Scientist: A proline, followed by two glycines, marks a loop of our target, an S4 domain-containing protein from Erythrobacteraceae. The binder is a nanobody, numbered sequentially along its chain.

The target sequence is: MRIDKLLWQLRLTRSRSLAHGLVEAGHVRRNGTRVVRASQDVAIGDTLTIPLPGGVRVIELVAYPVRRGPPAEARACYRALDPHPVRGIAAGEDQPPERGHP

The starting nanobody is: QVKLQESGGGLVQPGGSLRLSCASSVPVSSIIVMGWYRQAPGKQRELVAGIYSIGLTDYADSVKGRFTISRDDAKNTVFLQMNSLTTEDTAVYYCNAFNWVGDRPVLYWGQGTQVTVSS

The two are predicted to dock like this:
């Protein structure tokens, strides 16, 4: 499944054009390697690293989404791998003041 | 270490405007993504806006059309222009930045600036 559509359907980006732009700029990594084409196919078991406002998401794809459905449907398609998920924007949990305090 | 310093908060009447600034100790052009969060008393923290090094922006639905995020590379500063403020915009506003340091993802936060919208 092509990575730009995948990121959007997983709700890891708010729009498909943002997913496309991040991938084409080389900001997204697949299995540790920069992805440079938005049409790059992603296989089940691949690890993706996605920079977002407030943090980075690291996920393993466990199923292909069939559509951009509700958040719970999207979350069922991947497993979060970040050891301390940035409690941030895409995850819906935040802790910015405590981590940013000098 | 990247240091972020917010400024521009304060007291403003409903319908008013404020411009928040986030000064960075390193070139903002080298930072992959910067953004603004806010947290109101008794509410969960939420994203307000983000700006990517590639020029794309993202906004929370609650602020679209009223807030504008921008970047000034010469000043090493990211701005949040907030127009048409309501009491629901009252919060502490935090700047953040994400970048790679080698292969390690690193997230930096500022200390926050208070915005109070009140009659």
């Amino acid at each position: 499944m092509r990575i730009d559509k995948l990121l959007w359907q997983l709700r890891l980006t708010r729009s498909r054009s943002l997913a496309h732009g991040l991938v084409e700029a080389g900001h997204v990594r697949r299995n540790g390697t920069r992805v440079v084409r938005a049409s790059q196919d992603v296989a089940i078991g691949d690890t993706l690293t996605i920079p977002l406002p407030g943090g980075v998401r690291v996920i393993e794809l466990v199923a292909y989404p069939v559509r951009r459905g509700p958040p719970a449907e999207a979350r069922a398609c991947y497993r979060a791998l970040d050891p301390h998920p940035v409690r941030g924007i895409a995850a819906g949990e935040d802790q910015p003041p405590e981590r940013g305090h000098p | 270490q990247v240091k972020l310093q917010e400024s521009g908060g304060g007291l403003v009447q409903p319908g008013g405007s404020l411009r928040l600034s986030c000064a960075s100790s390193v070139p903002v052009s080298s930072i992959i993504v910067m953004g603004w969060y806010r947290q109101a008393p008794g509410k969960q923290r939420e994203l307000v806006a983000g700006i990517y090094s590639i020029g794309l922006t993202d906004y929370a639905d609650s602020v679209k059309g009223r807030f504008t995020i921008s970047r000034d590379d010469a000043k090493n500063t990211v701005f949040l222009q907030m127009n048409s403020l309501t009491t629901e915009d009252t919060a502490v506003y935090y700047c953040n930045a994400f970048n790679w340091v080698g292969d390690r993802p690193v997230l930096y936060w500022g200390q926050g600036t208070q915005v109070t919208v009140s009659s």

Colleague: The structures are modeled, so read every effect on binding as a prediction rather than a measurement. Each variant is compared with the baseline, the best design so far.

Scientist: What does P105L do in the binder's CDR3 loop?

Colleague: Predicted affinity decreases. Neither version can be placed reliably on the target, so contacts offer no explanation.

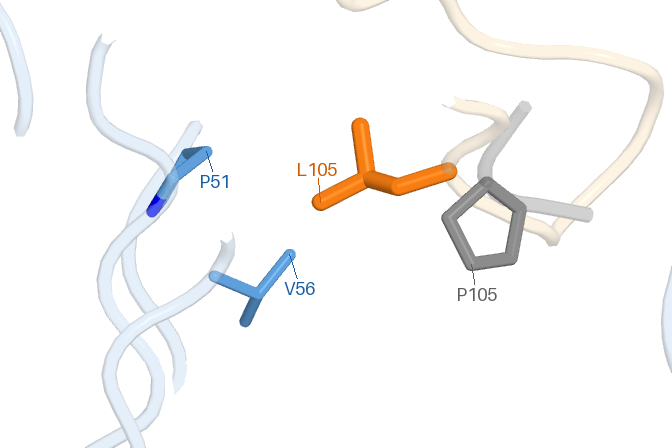
P105L near target Pro51 and Val56, with the old binder overlaid on the new pose, the old side chain gray, the new one orange and target residues blue. Here and below, any dashes link polar atoms that lie close in one sampled model; only those that persist from model to model count as bonds in the text.

Scientist: And D58S+L107D, in CDR2 and CDR3?

Colleague: The pair lowers predicted affinity. It moves a negative charge between loops, but the binding geometry remains uncertain, as does the cause.

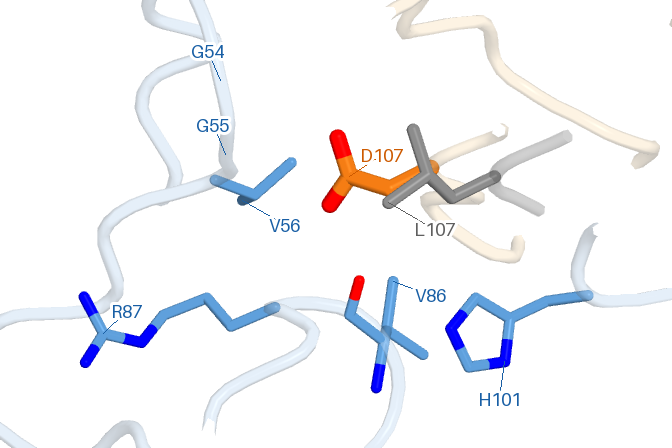
L107D with target Gly54, Gly55, Val56, Val86, Arg87 and His101.

Scientist: What about N96L, at the base of CDR3?

Colleague: Predicted affinity falls. A polar amide becomes hydrophobic, with no dependable pose to show why that matters.

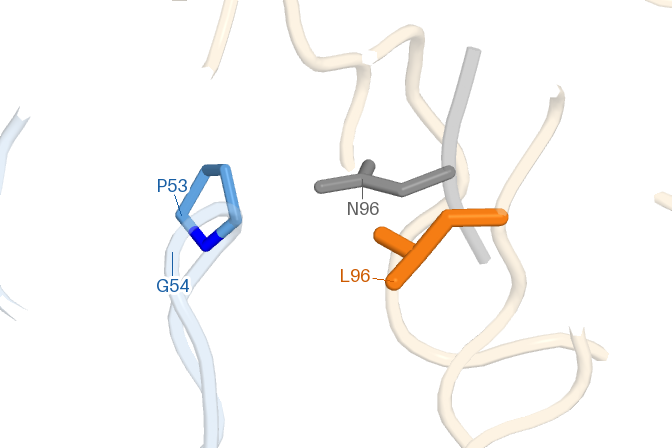
N96L beside target Pro53 and Gly54.

Scientist: How does I54G fare in CDR2?

Colleague: Predicted affinity is about the same. Removing the side chain leaves the placement unresolved, and the starting design remains the baseline.

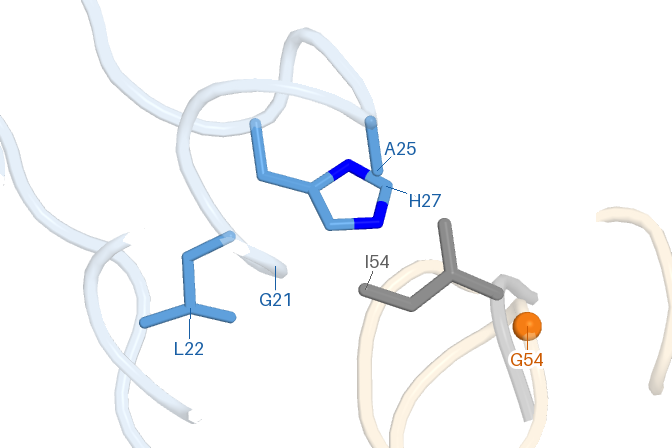
I54G near target Gly21, Leu22, Ala25 and His27.

Scientist: What comes of I32A+R104N, in CDR1 and CDR3?

Colleague: Predicted affinity increases greatly, and both substitutions enter the baseline. A credible pose emerges, with binder Ala32 against target His27 and Pro51, while binder Asn104 makes no lasting contact. Alanine's small methyl group may let CDR1 approach more closely, though removing the arginine's charge could also contribute.

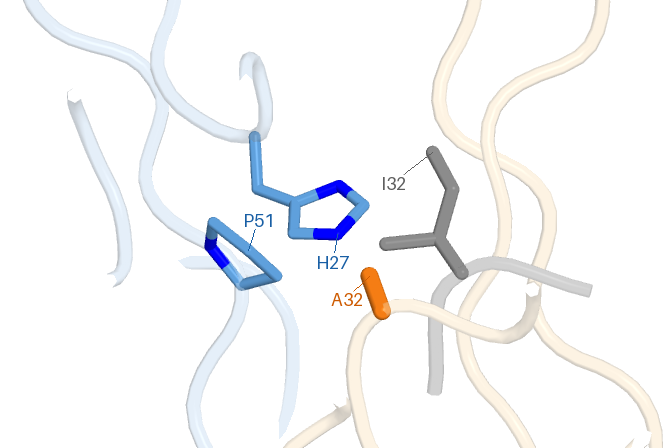
I32A beside target His27 and Pro51.

Scientist: And G50S+D103I, in CDR2 and CDR3?

Colleague: Predicted affinity drops sharply. In the baseline, binder Gly50 grazes target Pro53, and binder Asp103 forms a salt bridge with target Arg29. The variant has no reliable placement. Crowding near the proline or losing the charge pair could be responsible.

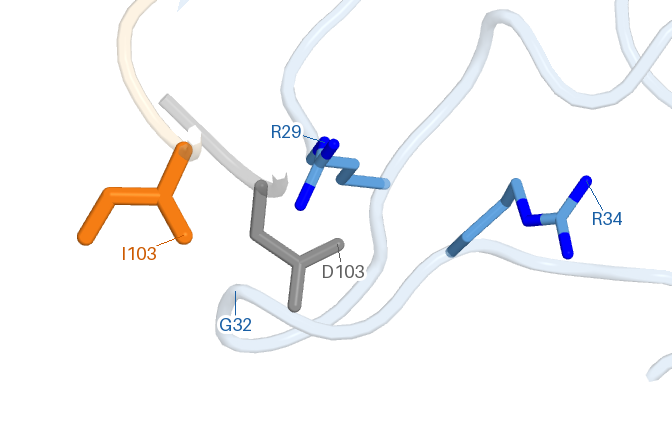
D103I with target Arg29, Gly32 and Arg34.

Scientist: What happens with L56D+P105L, in those same loops?

Colleague: Predicted affinity increases, so both carry forward. Binder Asp56 rests against target Leu18 as the leucine does, and binder Leu105 keeps target Val56 while also reaching Pro51. The pose shifts, separating binder Trp100 from target Thr49 and breaking the salt bridge to target Arg29. P105L alone is unfavorable in the starting design, so either its effect depends on context or L56D supplies the gain.

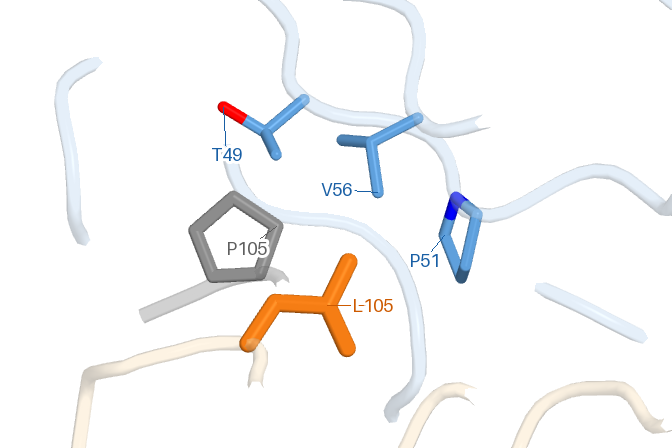
P105L near target Thr49, Pro51 and Val56.

Scientist: What does L107K do in CDR3?

Colleague: It leaves predicted affinity essentially unchanged and is not kept. A faint contact with target Val86 gives way to a salt bridge with target Asp94, and binder Trp100 regains target Thr49 as the pose moves. The cost of drawing charges out of water may offset the new pairing.

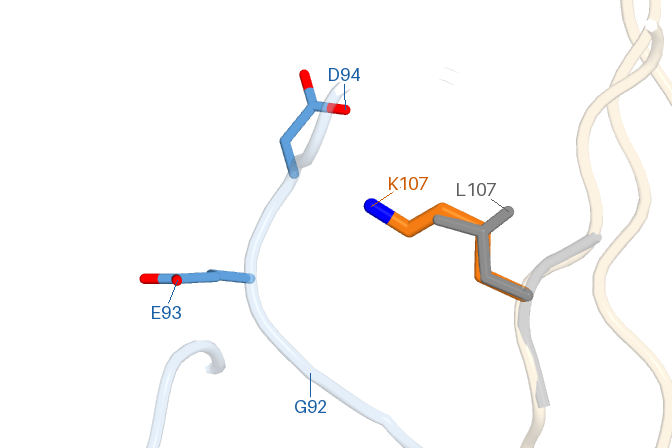
L107K near target Gly92, Glu93 and Asp94, with the old binder overlaid on the new pose.

Scientist: And F98L, also in CDR3?

Colleague: Predicted affinity rises, making this the baseline. Leucine retains the phenylalanine's contacts with target Gly55 and Val56 and adds Pro51. In the adjusted pose, binder Trp100 meets target Thr49 again, and binder Asp103 recovers its salt bridge with target Arg29. The smaller hydrophobic side chain probably lets the whole loop settle better.

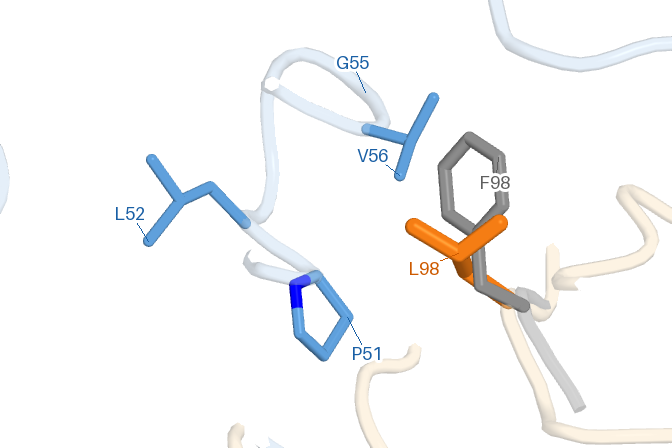
F98L near target Pro51, Leu52, Gly55 and Val56, with the old binder overlaid on the new pose.

Scientist: How about A32I+G50T, in CDR1 and CDR2?

Colleague: There is a large decrease in predicted affinity. Binder Ile32 still meets target His27 and Pro51, and binder Thr50 lies more fully against target Pro53 than glycine does. But the binder shifts, and its Val33 loses target Pro51, Leu52 and Pro53. Extra bulk at either position may push that valine away.

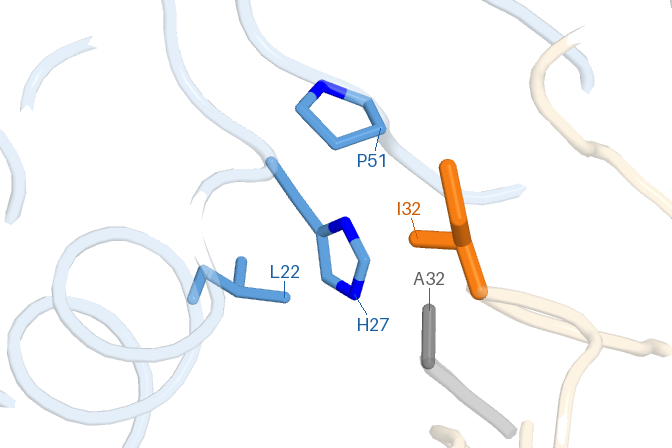
A32I with target Leu22, His27 and Pro51.

Scientist: What follows from N99D in CDR3?

Colleague: Predicted affinity holds steady, and the baseline stays. Neither side chain engages the target consistently, which may be why the added charge is tolerated.

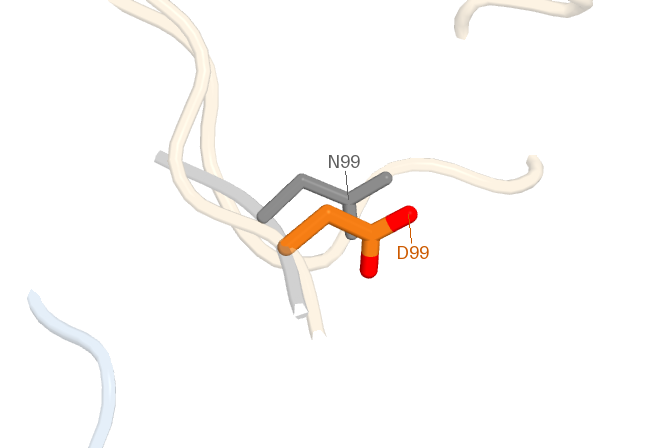
N99D, with no target residue near enough to draw.

Scientist: And V33F in CDR1?

Colleague: Predicted affinity decreases steeply. Valine lies along target Pro51, Leu52 and Pro53, whereas phenylalanine reaches only Pro53. As the pose changes, binder Tyr52 loses target Leu52 and binder Leu98 loses target Val56. The ring appears too large for this spot, even though it is hydrophobic.

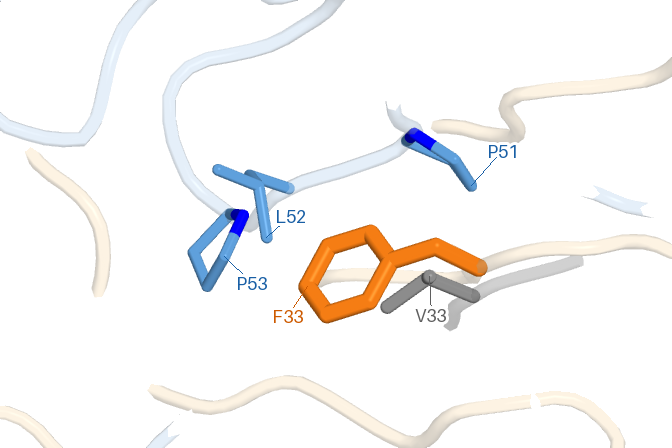
V33F beside target Pro51, Leu52 and Pro53.

Scientist: What does Y52K do in CDR2?

Colleague: It greatly reduces predicted affinity. The tyrosine spans a hydrophobic patch made of target Leu18, Leu22, Leu52 and Pro53, and with lysine the binder's placement becomes uncertain. A flexible, charged chain is presumably a poor replacement for a broad ring on that surface.

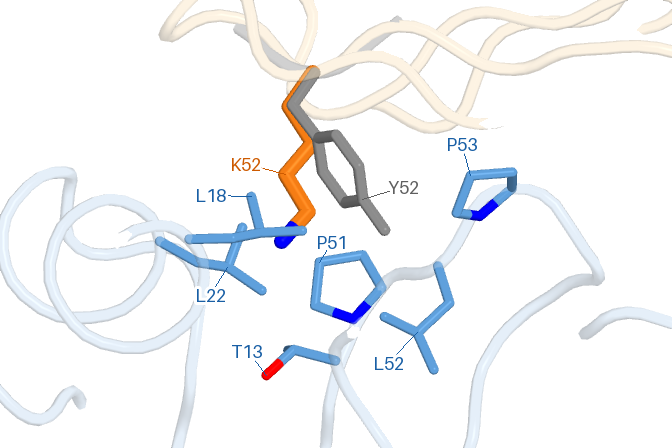
Y52K overlaid on the earlier design's pose, with target Thr13, Leu18, Leu22, Pro51, Leu52 and Pro53.

Scientist: What about G50R+Y108Q, in CDR2 and CDR3?

Colleague: Predicted affinity falls a long way, and no trustworthy pose remains. Binder Tyr108 has no persistent target contact in the baseline, while binder Gly50 just brushes target Pro53. Arginine may not fit there, although an effect of losing the tyrosine cannot be excluded.

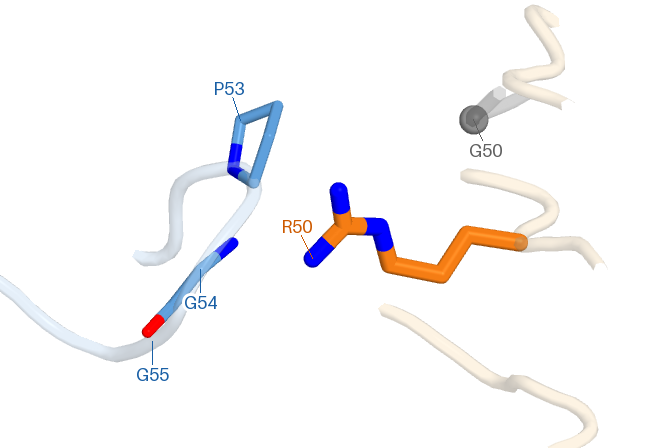
G50R near target Pro53, Gly54 and Gly55.

Scientist: How does V101D fare in CDR3?

Colleague: There is no appreciable change in predicted affinity, so valine stays. The pose moves, but neither residue holds a steady contact, suggesting that this side chain contributes little to the interface.

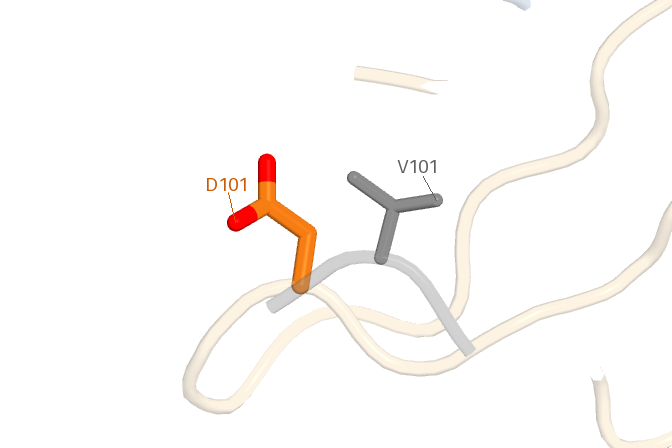
V101D, with no target residue within drawing range.

Scientist: And Y52N+D56F, both in CDR2?

Colleague: Together they decrease predicted affinity. Binder Asn52 keeps only target Pro53 from the tyrosine's patch, while binder Phe56 extends from target Leu18 to Arg14 and Pro53. The pose shifts: binder Leu47 slides from target Pro53 to Gly54, and binder Asp58 gains contact with both. Hydrogen bonds vanish between binder Tyr37 and the target's Pro53 backbone, and between binder Ser53 and target His27. A nearby ring apparently cannot make up for the original one.

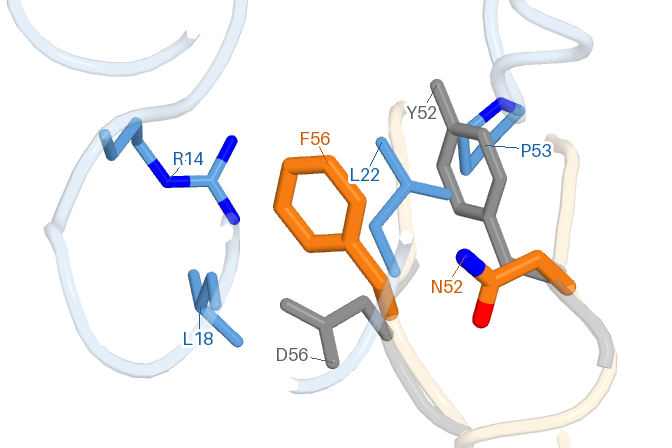
Y52N+D56F near target Arg14, Leu18, Leu22 and Pro53, with the old binder overlaid on the new pose.

Scientist: What comes of G50V+S53Q in that loop?

Colleague: Predicted affinity goes down. Binder Gln53 preserves the hydrogen bond to target His27 and adds packing there, while binder Val50 presses against target Pro53. In the altered pose, binder Trp100 gains a hydrogen bond to target His27 and binder Asp103 leans on target Arg29. However, binder Val33 loses target Leu52 and Pro53, and binder Tyr37 loses its bond to that proline's backbone. Those losses seem to outweigh the gains, though neither substitution can be singled out.

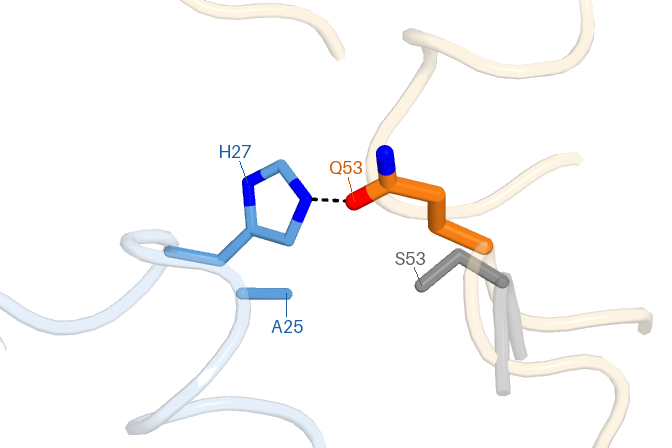
S53Q beside target Ala25 and His27.

Scientist: And S53Y?

Colleague: Predicted affinity decreases sharply. The serine's hydrogen bond to target His27 is replaced by a ring lying against target Ala25 and His27. That packing seems a poor trade for a small, well-placed polar group.

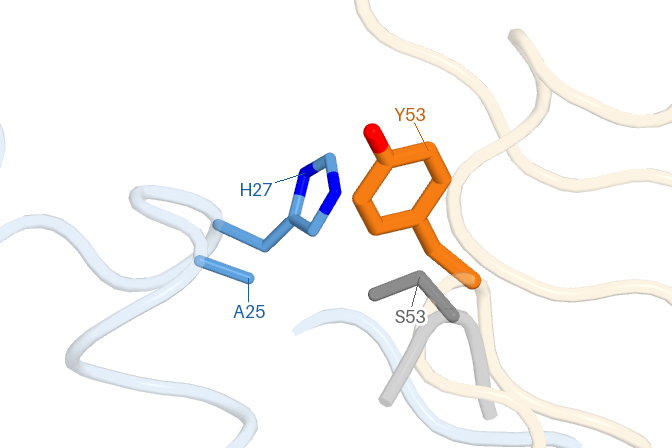
S53Y beside target Ala25 and His27.

Scientist: Which design comes out best overall?

Colleague: The one carrying I32A+L56D+F98L+R104N+P105L. Its predicted affinity is far above that of the start, and its interface is modeled with confidence.

Its sequence is: QVKLQESGGGLVQPGGSLRLSCASSVPVSSIAVMGWYRQAPGKQRELVAGIYSIGDTDYADSVKGRFTISRDDAKNTVFLQMNSLTTEDTAVYYCNALNWVGDNLVLYWGQGTQVTVSS

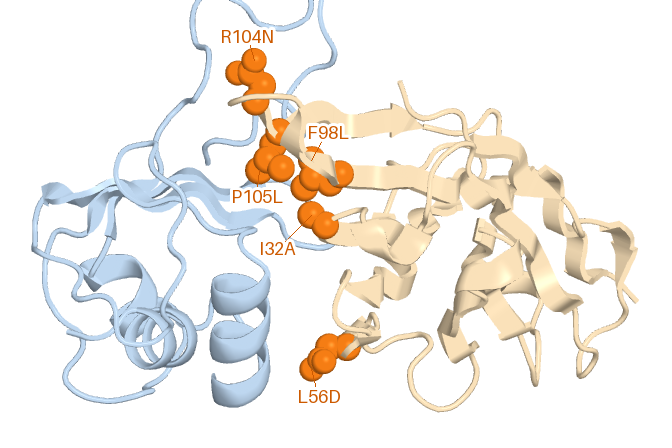
The whole final complex, with the target pale blue, the binder pale orange and side chains that differ from the start as orange spheres.

Scientist: So what does this target want from a binder?

Colleague: The predictions favor a close hydrophobic fit around the target's stretch from Pro51 to Val56. The binder supplies compact Ala32 and Val33, leucines at 98 and 105, and an aromatic Tyr52 that bridges to the target's helical Leu18 and Leu22. From the binder's framework, Leu47 meets target Pro53, and Tyr37 hydrogen-bonds to the backbone of target Pro53 and Gly54.

Polar contacts surround that core. Binder Ser53 bonds to target His27, and binder Asp58 and Asp103 pair with target Arg14 and Arg29, respectively. Binder Trp100 lies across target His27, Arg29 and Thr49. The roles of the aspartates, tryptophan and framework residues are inferred from contacts, since none is changed alone.

Added charge at binder positions 99, 101 and 107 makes little difference. The predictions disfavor large rings at 33 or 53 and removal of the ring at 52. Every variant that enlarges binder Gly50 also fares worse, although always alongside another substitution, so glycine is the safer choice beside target Pro53.